User: The target is a DUF6362 domain-containing protein from Acetobacteraceae.

Target sequence: MRPSLTIPEGLAVADVVGQRLFEAGCTLAALPAHGLKPGGVRVAWPEMLEDADLDWINACPAEDMRPPRPGSAAITRMDEALSWIGLIGDDRLNWRKVVCLRLIVHPISHRYRWMWRKIANHLHIDHHTAKSWHQLAVADIARKIAQSTFSTSHIPHFAA

Starting minibinder sequence: MSRALLERVDRLLAGNPEAARRIKAALRSIRRDYRSGRLSTDETIDAINAVVMEAGAANPVITNDELFELDDLAIDDILGR

A model of the two together, with the target as the first chain:
Amino acid sequence: MRPSLTIPEGLAVADVVGQRLFEAGCTLAALPAHGLKPGGVRVAWPEMLEDADLDWINACPAEDMRPPRPGSAAITRMDEALSWIGLIGDDRLNWRKVVCLRLIVHPISHRYRWMWRKIANHLHIDHHTAKSWHQLAVADIARKIAQSTFSTSHIPHFAA
Amino acid sequence: MSRALLERVDRLLAGNPEAARRIKAALRSIRRDYRSGRLSTDETIDAINAVVMEAGAANPVITNDELFELDDLAIDDILGR
């Protein structure tokens, strides 16, 4: 294996984090109406999202064609990405809420249900701030994943 | 309502003129209700969000970025910002 080039941390990883969170939202939307995982365990929408935030789920995607149930690999990827939301510290719960609201997509079209202006109004902030909080949260997750991956994969390798 | 907003709806829904008419009528109704005081600011933003979602459903080709731009334009026009 050739030596790796140094790439600024967070740049490519932040794009991957954003893509995986979007993918996770699409997987969540394709689960049965009550969010059950295989094996009957109630799931998976982040606890921070209230029933009212998810109201479109109750308002009848069953009138549309339902997407196929996700396979176990998709659910594993979803669970990993959703676990990253917990990396957003408790001093940044507003960032966490913005990320969670942006998970909510239509199960077929994958269109966001919460536009930035609706998020901003819900949180009593400016919509540019809502977008900035999302961007900062994704970058923060990416940095923490990169730090954790580096530390874990170099456990036998210590410089001090 | 601004010419820019109405033209944006017509462009995004060019293949579905009936949906374009319905979306524009909904936006006019929201504007009227907001300016008369029948809708609060919160209610107006929620109503615009729902109409923008309907536009997206009417044309699956519309991207999320285009829907964001439509939402921004509609909110700015209707709320006068």

Every structure and binding outcome discussed here is a computational prediction, not a measurement.

What happens in the first round, when binder methionine 53 is changed to arginine?

Expert: Predicted binding is weaker, so the starting design remains the parent, the best design so far. In binder helix 3, Met53 rests against the target's Tyr112 and Arg113. With arginine there, the complex has no reliable predicted arrangement. A positive charge is probably unwelcome beside this arginine-rich target loop.

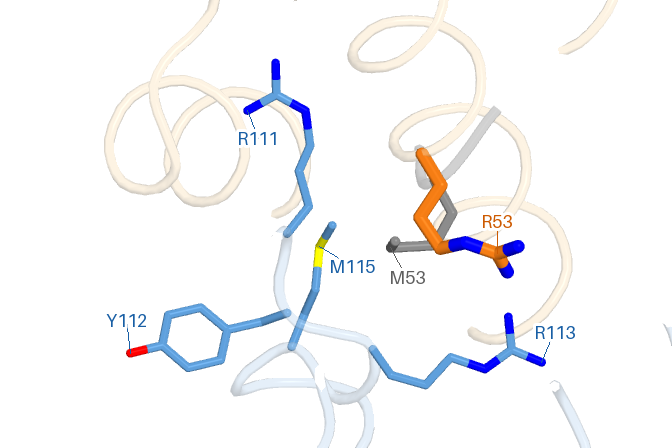
Methionine 53 to arginine, with the old side chain gray, the new one orange, and target Arg111, Tyr112, Arg113 and Met115 blue. The close-ups each come from a single predicted structure, whose polar contacts are dashed; a bond that most other predictions lack is treated as absent in the text.

User: What about isoleucine 62 to aspartate?

Expert: This substitution is computed to be unfavorable, and the parent stays. Ile62, in the binder loop between helices 3 and 4, hydrogen bonds through its backbone to target Arg111. The variant cannot be placed on the target with confidence. Although an acid might seem suited to arginine, the original bond uses the main chain, and a charged side chain may unsettle the loop that presents it.

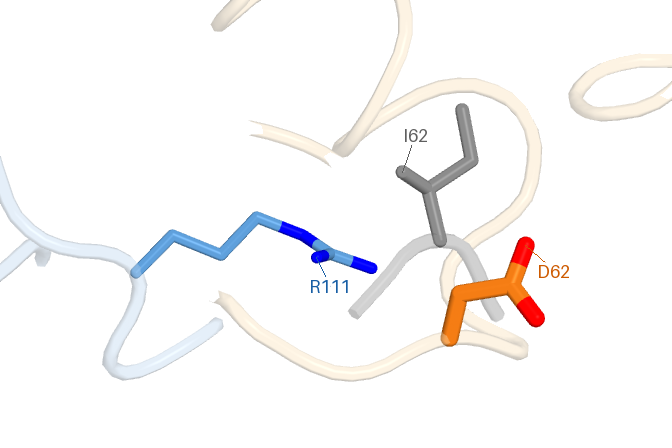
Isoleucine 62 to aspartate, with target Arg111.

User: How does isoleucine 75 to alanine fare?

Expert: The modelled interface improves greatly, and this variant becomes the parent. In binder helix 4, Ala75 touches target Arg117 as isoleucine does, and the binder's Ile45 now reaches that arginine too. The smaller side chain plausibly gives Arg117 room to settle against both helices.

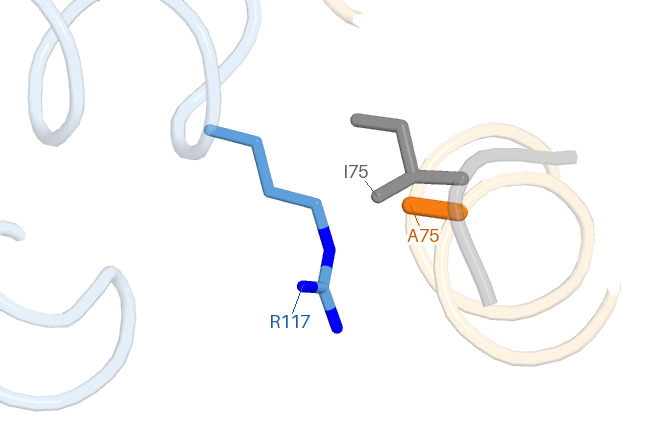
Isoleucine 75 to alanine, beside target Arg117.

User: On that parent, what does asparagine 49 to arginine do?

Expert: It is predicted to weaken binding sharply and is dropped. From binder helix 3, Asn49 hydrogen bonds to the backbone of target Arg113 and Met115 and lies against Met115 and Lys118. The arginine variant has no dependable binding geometry. A long, positive side chain likely fits poorly so close to the target's backbone and basic residues.

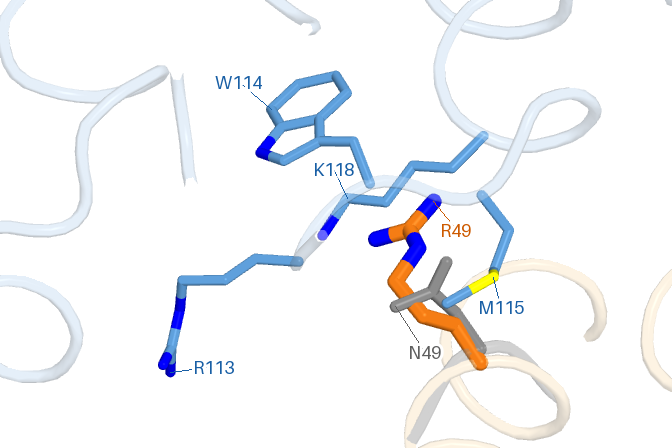
Asparagine 49 to arginine, overlaid on the parent's pose, with target Arg113, Trp114, Met115 and Lys118.

User: And isoleucine 45 to serine?

Expert: Predicted binding is much weaker, so the parent keeps Ile45. This helix 3 residue nestles against the target's Arg117, Lys118 and Asn121, whereas serine leaves the binder's placement uncertain. Arginine and lysine have hydrocarbon stems beneath their charged tips, and a small polar residue probably cannot cover them as isoleucine does.

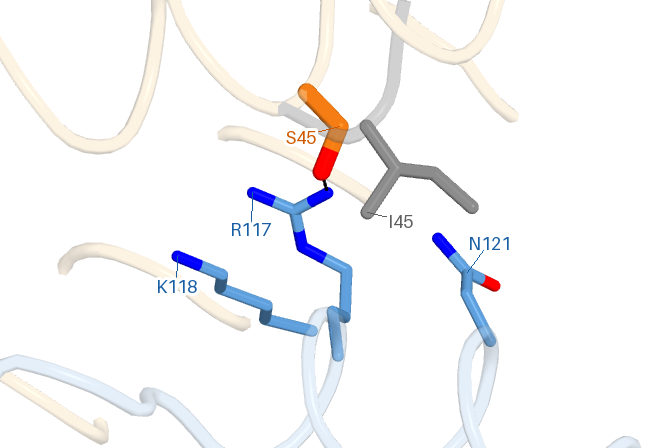
Isoleucine 45 to serine, with target Arg117, Lys118 and Asn121.

User: The next round changes valine 61 to glutamate. What is the result?

Expert: Predicted binding is stronger, and Glu61 joins Ala75 in the parent. Both valine and glutamate at this binder loop position only graze target Arg111, so direct contacts do not explain the gain. Longer-range attraction to the positively charged site is one possibility.

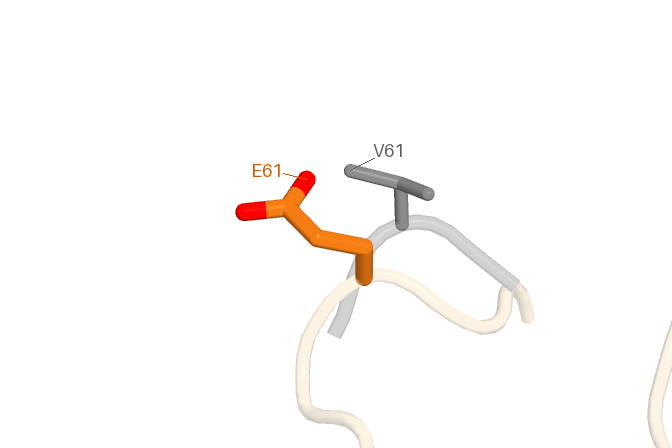
Valine 61 to glutamate, with no target residue near enough to be drawn.

User: What comes of isoleucine 62 to lysine?

Expert: The modelled interface deteriorates badly, and the parent is retained. Lys62 preserves the backbone hydrogen bond to target Arg111, but the binder's Gly56 loses its own backbone bond to that residue, and binder Asn64 loses a bond to the backbone of target His110. Since aspartate also fares poorly here, the loop may need a hydrophobic side chain at 62 to hold its shape.

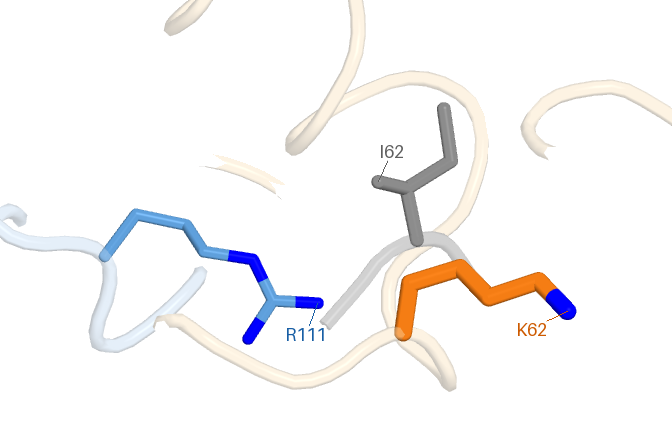
Isoleucine 62 to lysine, with target Arg111.

User: How about aspartate 71 to asparagine?

Expert: That is computed to be highly unfavorable, so Asp71 stays. Either residue in binder helix 4 lies against target Met115, but the variant loses the contact between binder Ile45 and target Arg117. The two side chains are similar in shape, which suggests that the negative charge matters, perhaps by helping to position Arg117.

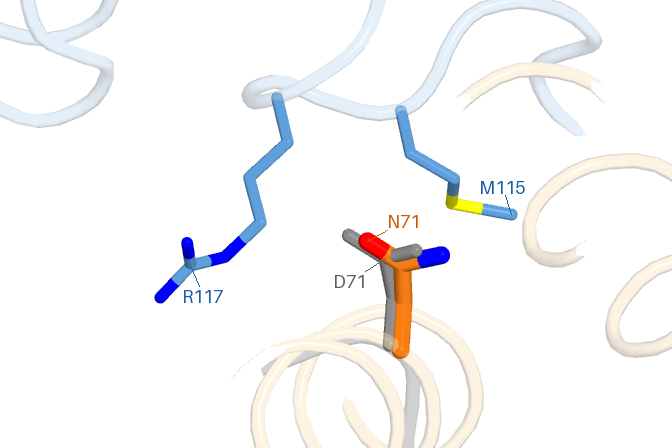
Aspartate 71 to asparagine, near target Met115 and Arg117.

User: What does asparagine 64 to serine give?

Expert: The substitution is predicted to weaken binding and is not kept. Asn64, in binder helix 4, hydrogen bonds to the backbone of target His110 and Tyr112 and leans on Arg111 and Tyr112. Serine makes no consistent contact with the target. It can form hydrogen bonds too, but is presumably too short to reach these partners.

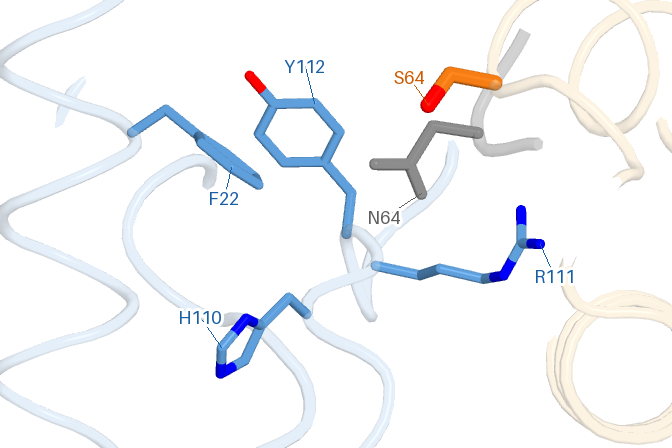
Asparagine 64 to serine, with target Phe22, His110, Arg111 and Tyr112.

User: And phenylalanine 68 to glutamate?

Expert: This change is computed to be favorable, and the parent now carries Glu68 as well. From binder helix 4, phenylalanine contacts the target's Arg102, Tyr112, Met115 and Trp116. Glutamate still touches Met115 and Trp116, while forming a salt bridge with Arg102 and a hydrogen bond to the Trp116 backbone. These polar interactions appear to outweigh losing both the Tyr112 contact and the bond from binder Asn64 to target His110.

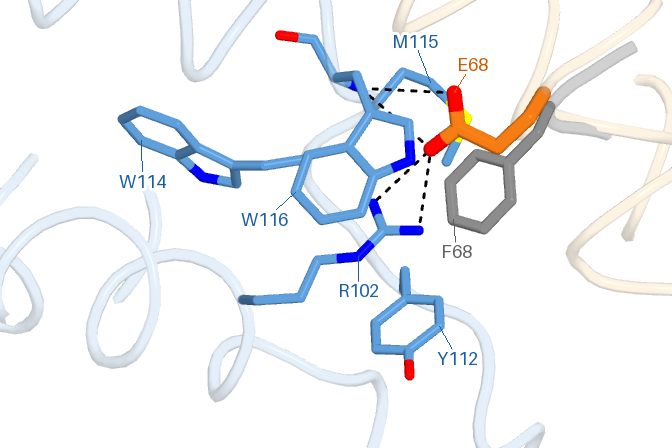
Phenylalanine 68 to glutamate, among target Arg102, Tyr112, Trp114, Met115 and Trp116.

User: What happens with isoleucine 62 to valine?

Expert: Predicted binding is about the same, and the parent keeps isoleucine. The backbone bond to target Arg111 persists, though binder Met53 slips away from target Tyr112. Valine is branched and hydrophobic like isoleucine, so its tolerance supports the idea that this character steadies the binder loop.

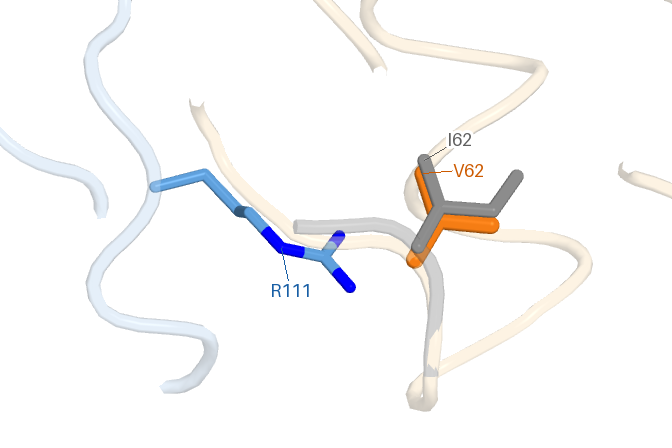
Isoleucine 62 to valine, with target Arg111.

User: How does aspartate 42 to serine turn out?

Expert: It is computed to be neutral and is not carried forward. Asp42, in binder helix 3, hydrogen bonds to target Asn121. Serine does the same and adds a bond through its backbone, while binder Ile45 loses touch with target Lys118. A negative charge seems dispensable here.

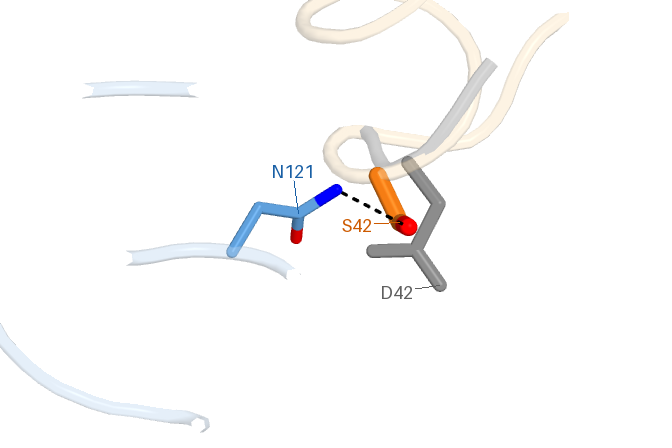
Aspartate 42 to serine, beside target Asn121.

User: What about proline 60 to alanine?

Expert: The modelled interface is essentially unchanged, and the parent stands. Both residues in this binder loop position bond to target Arg111 through the backbone, so proline's rigid ring is apparently not needed to present it.

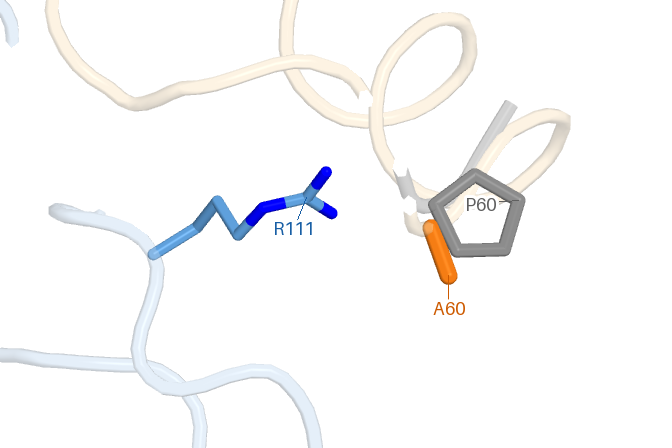
Proline 60 to alanine, with target Arg111.

User: What is the effect of asparagine 49 to isoleucine?

Expert: Predicted binding holds roughly level, so Asn49 remains. Isoleucine gives up the hydrogen bonds to the backbone of target Arg113 and Met115 and sits against Arg117 and Lys118.

Other contacts shift as well. Binder Asp71 gains a salt bridge with target Arg117, and binder Asn64 regains its bond to target His110. Binder Asp42 trades its hydrogen bond with target Asn121 for simple contact, and target Lys118 loses both its contact with binder Ile45 and a salt bridge with binder Asp46. The gains and losses may cancel. Arginine's poor showing at 49 therefore probably reflects its length or charge more than the loss of asparagine's bonds.

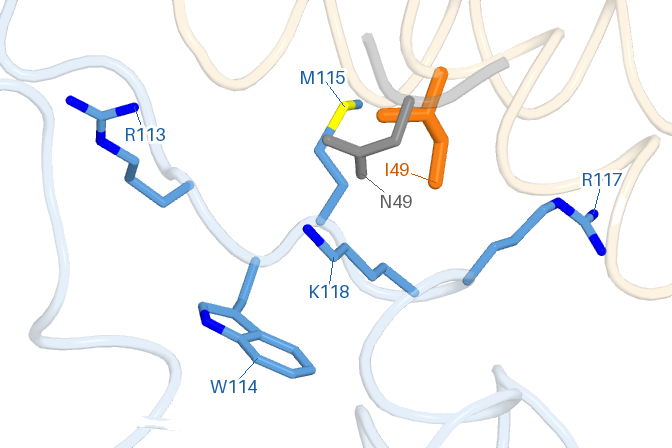
Asparagine 49 to isoleucine, with target Arg113, Trp114, Met115, Arg117 and Lys118.

User: And aspartate 42 to glutamate?

Expert: This is predicted to leave binding much as it is, and the parent is kept. Glu42 rests against target Asn121 and bonds to it through the binder backbone, replacing aspartate's side-chain bond. Binder Met53 also loses contact with target Tyr112. Together with serine, this suggests that position 42 accepts varied polar residues.

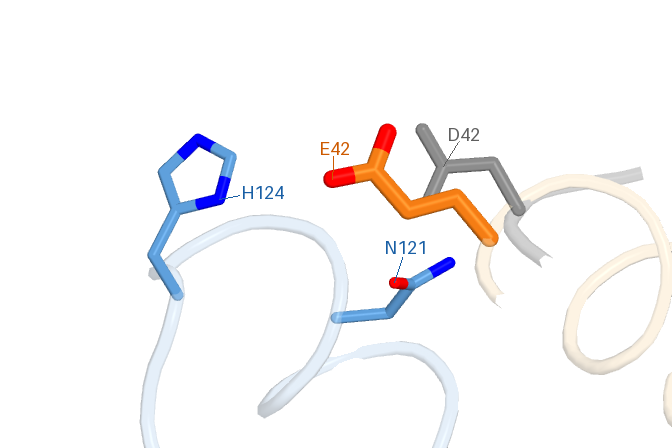
Aspartate 42 to glutamate, near target Asn121 and His124.

User: Which design is best overall?

Expert: It is the parent combining isoleucine 75 to alanine, valine 61 to glutamate and phenylalanine 68 to glutamate. Its predicted binding is much stronger than the starting design's, and its interface is modelled with confidence.

Best sequence: MSRALLERVDRLLAGNPEAARRIKAALRSIRRDYRSGRLSTDETIDAINAVVMEAGAANPEITNDELEELDDLAADDILGR

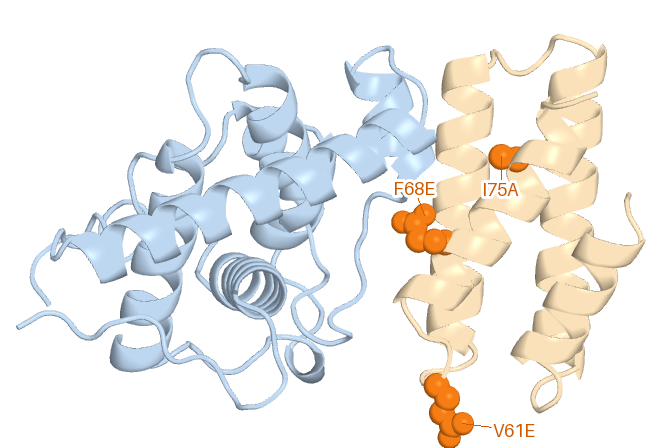
The whole final complex, with the target pale blue, the binder pale orange, and side chains that differ from the start as orange spheres.

User: What does this target want from a binder?

Expert: The predictions favor an acidic binder face with well-fitted hydrophobic contacts against a basic site. In binder helix 4, that means Glu68 pairing with target Arg102, Asp72 and Asp76 pairing with target Arg117, an acid retained at 71, and a small residue at 75. Asparagine at 64 supplies the reach to bond with the target's backbone.

In binder helix 3, they favor hydrophobic Ile45 and Met53, with either asparagine or isoleucine at 49. The connecting loop holds target Arg111 through backbone bonds and does best with glutamate at 61 and a branched hydrophobic residue at 62. Binder positions 42 and 60 tolerate the alternatives tried.

The predictions argue against positive charge at binder positions 49 and 53, either charge at 62, shrinking 45 or 64 to serine, and neutralizing 71.